Mutations in a minibinder against the Metamycoplasma RNAP delta factor

The starting design was a helical minibinder of 91 residues, modelled against helices and neighbouring strands of the RNA polymerase (RNAP) delta factor from Metamycoplasma. All structures and binding effects described here were computed, and none was measured.

Target sequence: MNTMVDVARKALKANQDQEFHTLFETVKSELFNRWKEESNPSLTDEELLEIKRGELYKLLTIDGHFYRNDDGTWTTIRPEI

Starting design: MNVSKKQLEKFANRVGDKLLKEGIISPKAVEKFKKELVKAFEKKPPKSAFDIYFGVFQVLKVVDPAALLIPGSGGEIMKLARQTLKEVLSE

Predicted complex (target, then binder):
């Protein structure tokens, strides 16, 4: 079972330096059906996606394997500076 | 994005107060959160809304990491930060 972190790491390893929106769309494409199955059925798709965007952003910030470049894109490659 | 130093100070104070009201940040951490967020914006002025949101999460991680362990807090923090930025920019 892939977590949001697992999918995000895989996506960045395949194509580094993605903007958050692009990265989220990849995560959504793999996990959205599972999110629908696990979530409150009264949530609209839009409500669910906003929740998951915030959760992905939190995870990227705190996980320690993701780095935010100066231009706002994300990478898994630890900066040398 | 052009956000003034005064607007960023207003943002930091208001988002801190909202986080406190919603029970996300500890009462004893909120004033340090506000101060550290202002300092972060002074050190590296944000160029976008996402720079501002990043600052909120980064300062919380240091000042009150328990806030980031609350289930669903990522969505709630992002929502409050977006609302607060919209408010500050409209004033």
């Amino acid at each position: 079972m892939n977590t949001m972190v697992d999918v995000a790491r895989k996506a960045l390893k395949a194509n580094q330096d993605q903007e958050f929106h692009t990265l989220f769309e990849t995560v959504k494409s793999e996990l959205f059906n599972r999110w629908k199955e696990e979530s409150n059925p009264s949530l609209t798709d839009e409500e669910l996606l906003e929740i998951k965007r915030g959760e992905l952003y939190k995870l990227l910030t705190i996980d320690g394997h993701f780095y935010r470049n100066d231009d706002g894109t994300w990478t898994t490659i630890r900066p040398e500076i | 994005m052009n956000v003034s130093k005064k607007q960023l100070e207003k943002f930091a104070n208001r988002v801190g107060d909202k986080l406190l009201k919603e029970g996300i940040i500890s009462p004893k951490a909120v004033e340090k959160f506000k101060k550290e967020l202002v300092k972060a914006f002074e050190k590296k002025p944000p160029k976008s809304a996402f720079d501002i949101y990043f600052g909120v999460f980064q300062v919380l991680k240091v000042v009150d990491p328990a806030a980031l362990l609350i289930p669903g807090s990522g969505g709630e923090i992002m929502k409050l930060a977006r609302q607060t930025l919209k408010e500050v920019l409209s004033e």

Binder helix 3 laid F50 against target Y57, F54 against R68 and W74, and F57 across Y57, K58 and T61, while its Q58 and K61 met target T61 and I62. Binder L68 and S73 hydrogen-bonded to target K58, the backbone of binder G74 and G75 engaged target E55, and binder M78 leaned on target Y57. Salt bridges ran from binder K44, D51 and R82 to target D70, R68 and E50, respectively.

1. With F57R introduced into binder helix 3, binding was predicted to weaken relative to the starting design. The phenylalanine had rested across target Y57, K58 and T61, and the arginine candidate could not be placed reliably. Trading a flat nonpolar ring for a positive charge beside target K58 was probably unfavorable.

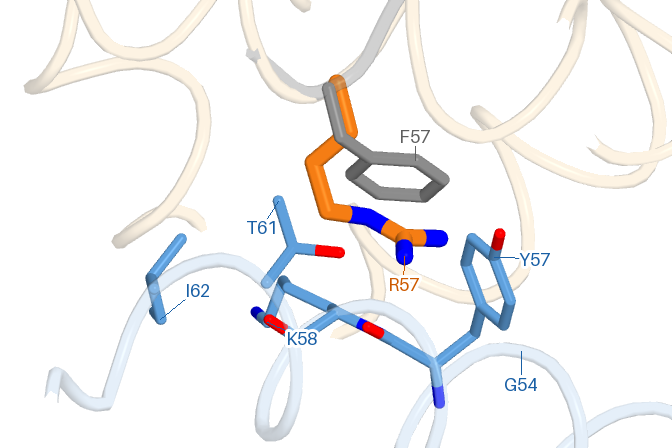
F57R laid onto the earlier design's pose near target Y57, K58 and T61, with the old side chain gray, the new one orange and target residues blue. In every panel, a dashed line is a polar contact in that particular model; the text goes by what most predictions agree on, which may be fewer bonds.

2. The K61T variant, also in helix 3, was a weaker predicted binder than the starting design. The lysine had lain against target I62, and with threonine the binding mode became uncertain. A short, branched side chain may lack the necessary reach, and it also suits a helix less well.

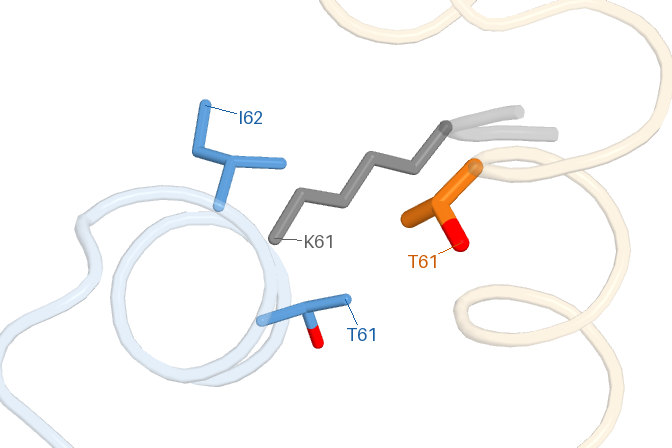
K61T beside target T61 and I62.

3. As a result of F54N in helix 3, a great deal of predicted affinity was gained. The phenylalanine had covered target R68 and W74, whereas asparagine sat against R68 and Y57 and hydrogen-bonded to that tyrosine. Binder K61 shifted from target I62 to T61, binder Q58 drew back from T61, and binder M78 picked up target G54. A small amide apparently suited this partly polar spot and let the helix settle differently. This became the best design so far.

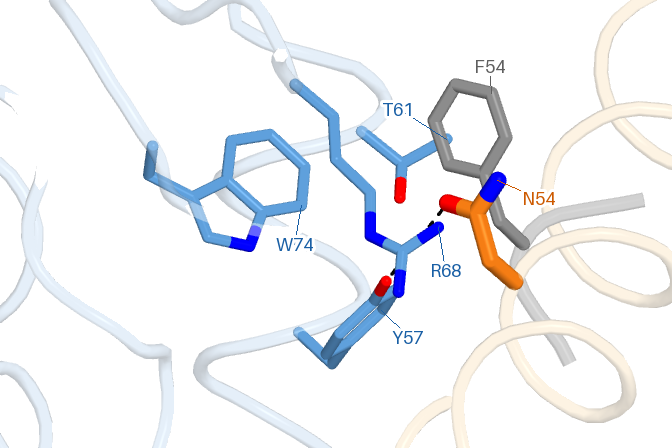
F54N among target Y57, T61, R68 and W74.

4. After D51M in helix 3, the binder was expected to bind far more loosely than the best design so far. The aspartate had paired with target R68, and the methionine candidate found no dependable position. Methionine cannot balance an arginine's charge, which suggested that the salt bridge helped to anchor the helix.

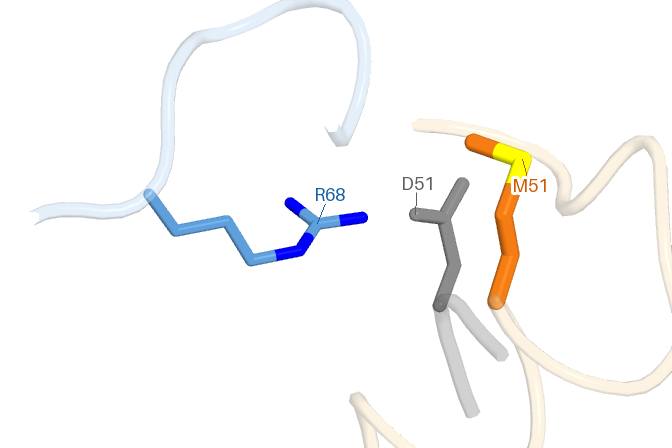
D51M next to target R68.

5. Introducing Q58D into helix 3 lowered predicted binding sharply. The glutamine had only grazed target T61, yet with aspartate the complex was no longer well defined. So faint a contact did not explain the loss, although aspartate's low helix propensity might have contributed.

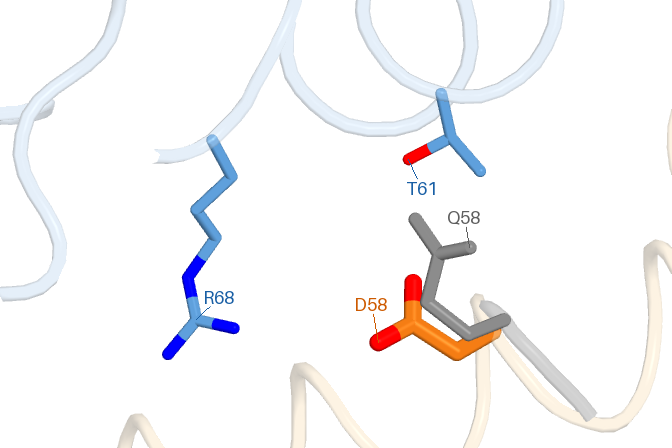
Q58D with target T61 and R68.

6. With K44A, in a binder loop, modelled binding suffered badly. The lysine had formed a salt bridge with D70 in a target loop, while alanine made no lasting contact. This charge pair seemed to be an important tether despite lying outside the binder's helices.

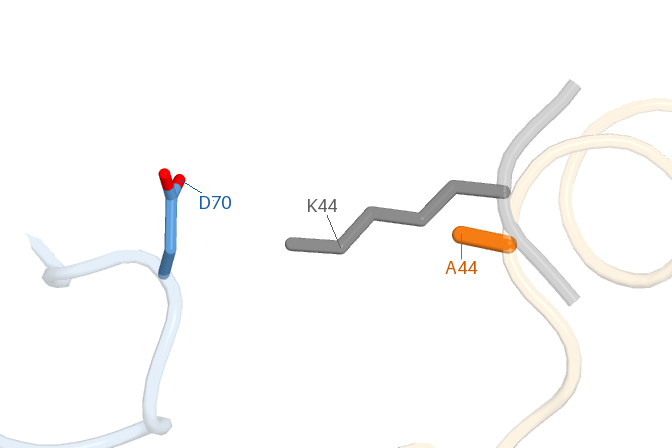
K44A opposite target D70.

7. When Y53F was introduced into helix 3, binding was predicted to improve. Neither ring touched the target consistently, so the contacts offered no explanation. Removing the hydroxyl may have helped the binder's own packing. The mutation was carried forward with F54N in the best design so far.

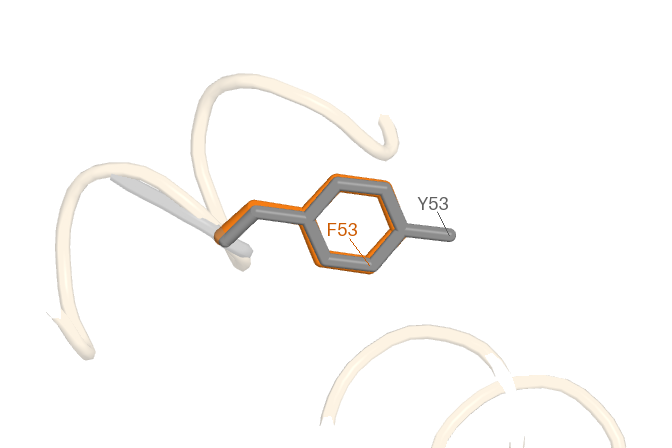
Y53F, with no target residue close enough to be drawn.

8. The F57K variant was a far weaker predicted binder than the best design so far. The ring's contacts with target Y57, K58 and T61 gave way to an unresolved binding mode. As with arginine, a flexible cation appeared to be a poor substitute for an aromatic face next to target K58.

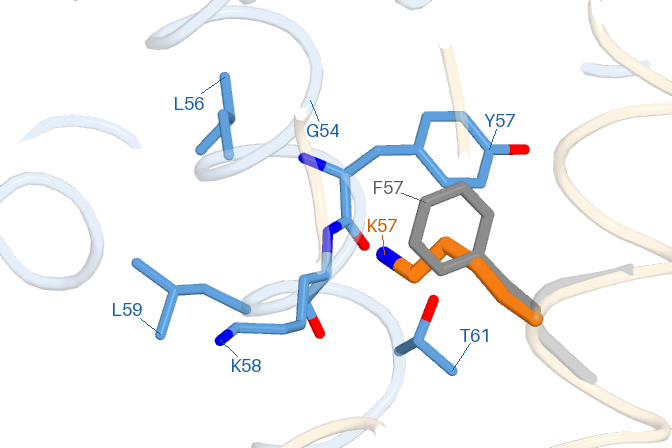
F57K laid onto the earlier design's pose, near target G54, Y57, K58 and T61.

9. As a result of F57L, much computed affinity was lost. Leucine still met target Y57 and K58 but no longer reached T61. Binder F53 gained contact with target G54 and Y57, and the backbone of binder G72 bonded to target E55. However, the salt bridges from binder K44 and D51 disappeared, as did the contact of binder N54 with target R68. The smaller side chain may have let the binder tip away from the target's strands.

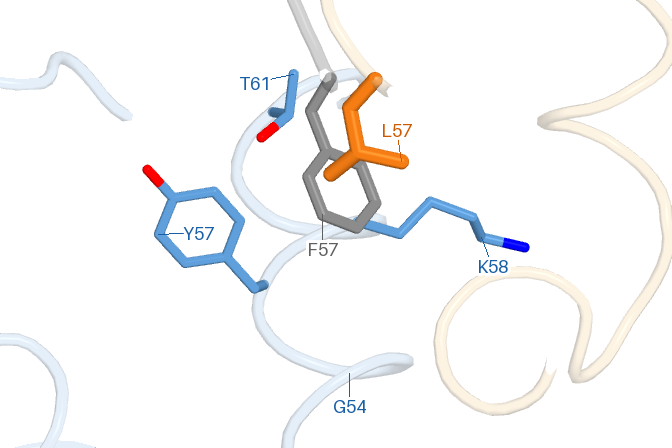
F57L against target G54, Y57, K58 and T61.

10. After N54M, the binder was expected to hold the target much more loosely. Asparagine had hydrogen-bonded to target Y57 while nestling against it and R68, and the methionine candidate could not be positioned with confidence. A longer, nonpolar side chain presumably could neither replace that bond nor fit as neatly.

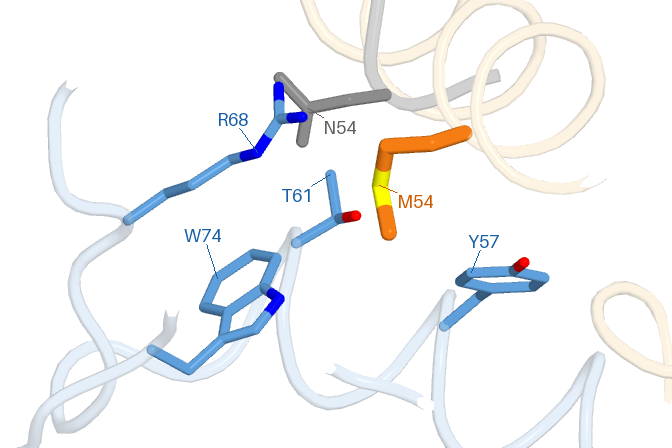
N54M among target Y57, T61, R68 and W74.

11. Introducing N54F, which restored the starting residue, lowered predicted binding greatly. The ring returned to target R68 and W74 and gave up the hydrogen bond to Y57, and added contact between binder R82 and target E50 did not compensate. Together with the methionine result, this argued that a compact polar group mattered more here than hydrophobic bulk.

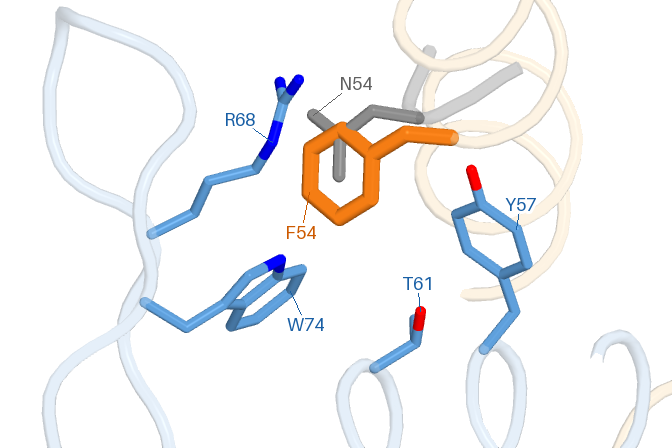
N54F with target Y57, T61, R68 and W74.

12. With K44R, modelled binding was essentially unaffected. Arginine made the same salt bridge to target D70 as lysine had. Set beside the alanine result, this suggested that the loop needed a long, positively charged side chain and that either would serve. K44 was retained.

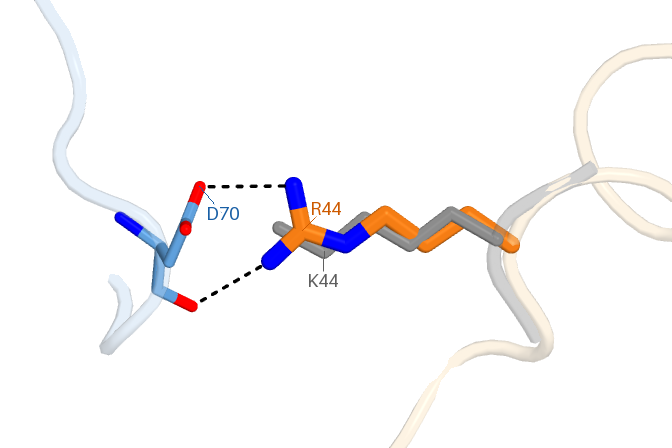
K44R opposite target D70.

13. When F50E was introduced into helix 3, binding was predicted to improve. The phenylalanine had rested against target F20 and Y57. Glutamate gave up F20 but stayed against Y57, hydrogen-bonded to target Y57 and W74, and lay along target R68 in a salt bridge. Although rich in aromatics, this patch offered a hydroxyl, an indole NH and a guanidinium, which a carboxylate probably used better than a plain ring could. F50E joined F54N and Y53F in the best design so far.

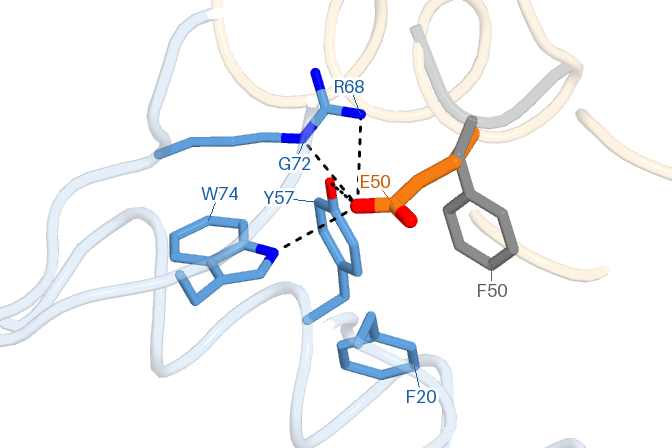
F50E among target F20, Y57, R68 and W74.

14. The M78L variant, in helix 5, was a weaker predicted binder than the best design so far. Leucine kept methionine's contacts with target G54 and Y57 and added R53. Elsewhere, though, binder E50 lost its salt bridge to target R68 and its close fit against Y57 and R68. The branched side chain may have nudged the binder enough to disturb that polar cluster.

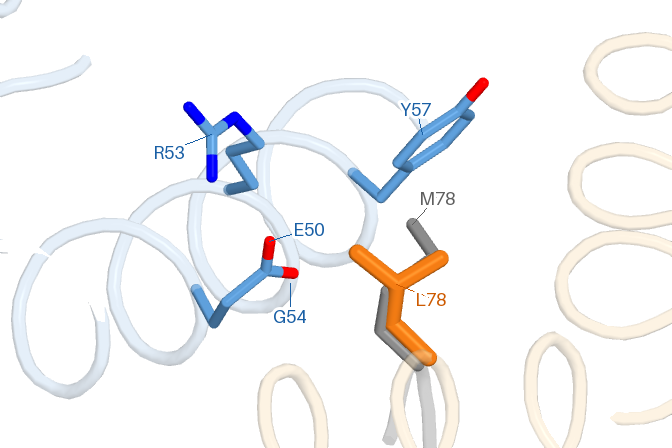
M78L beside target E50, R53, G54 and Y57.

15. As a result of M78Q, predicted affinity fell steeply. Glutamine stayed against target G54 and Y57 and hydrogen-bonded to target E50, while binder F53 and F57 gained contact with target Y57 and G54, respectively. But binder K44 exchanged its salt bridge with target D70 for a hydrogen bond to that residue's backbone, and binder E50 lost its hold on target Y57. As with leucine, local gains seemed to come at the expense of more valuable interactions elsewhere.

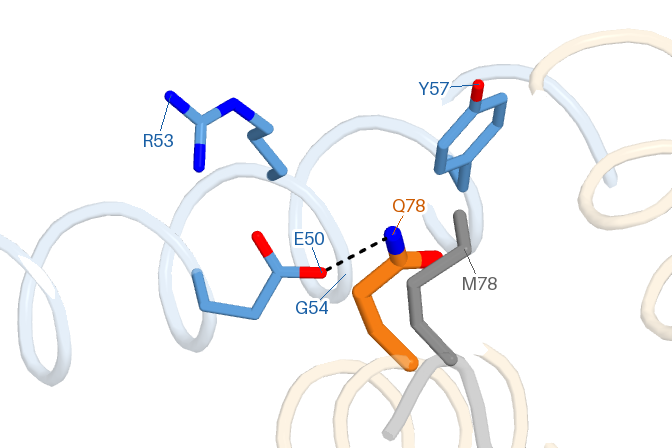
M78Q beside target E50, R53, G54 and Y57.

16. After F57W, the binder was expected to bind more loosely. Tryptophan remained against target Y57 and K58 but missed T61. Binder E50 also lost its hydrogen bonds to target Y57 and W74, and binder N54 no longer lay snugly against Y57. Aromatic character alone was apparently not enough, and the larger ring may have displaced the helix.

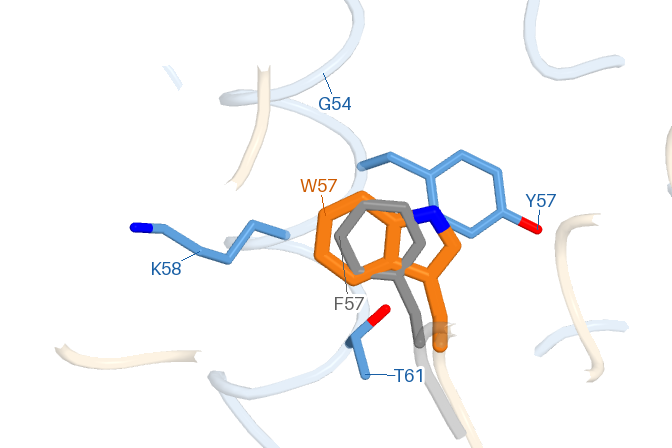
F57W against target G54, Y57, K58 and T61.

17. Introducing R82K into helix 5 left predicted binding about the same. Lysine preserved the salt bridge to target E50, so the charge seemed to matter more than the shape of the group carrying it. R82 was retained.

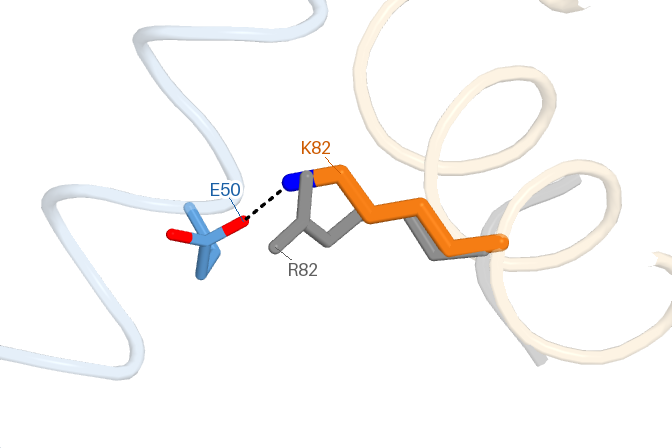
R82K opposite target E50.

The best design overall carried F50E, Y53F and F54N. It was predicted to bind far better than the starting design, and its interface was modelled with confidence.

Final design: MNVSKKQLEKFANRVGDKLLKEGIISPKAVEKFKKELVKAFEKKPPKSAEDIFNGVFQVLKVVDPAALLIPGSGGEIMKLARQTLKEVLSE

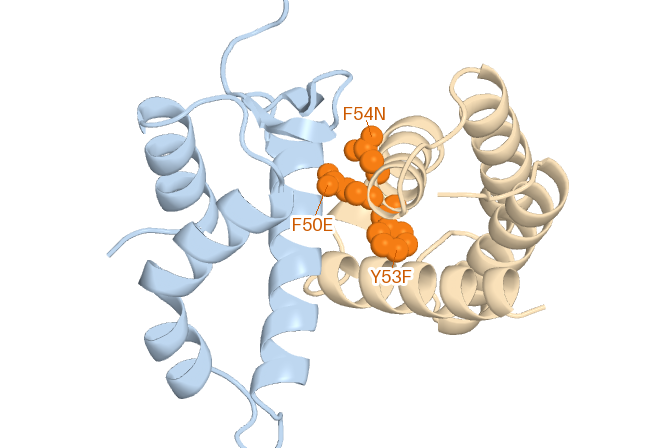
The whole final complex, with the target pale blue, the binder pale orange and the side chains that differ from the start as orange spheres.

The predictions favored a binder that met target Y57, R68 and W74 with polar side chains from helix 3: glutamate at position 50, aspartate at 51 and asparagine at 54. The nonpolar residues tried at those positions all did worse. Binder position 57, by contrast, favored phenylalanine spanning target Y57, K58 and T61 over cationic, smaller or larger replacements. Methionine was preferred to leucine or glutamine at binder position 78, and phenylalanine to tyrosine at 53, even without steady target contact there.

Around that core, the predictions favored positive charges at binder positions 44 and 82, facing target D70 and E50, with lysine and arginine about equal. The hydrogen bonds from binder L68, I70 and S73 to target K58, and from binder G74 and G75 to target E55, completed the interface, though those positions were never mutated. The changes to avoid were removing the charge at binder position 44 or 51, shortening K61 to threonine, putting aspartate at 58, and gaining local contacts at the cost of the salt bridges to target R68 and D70.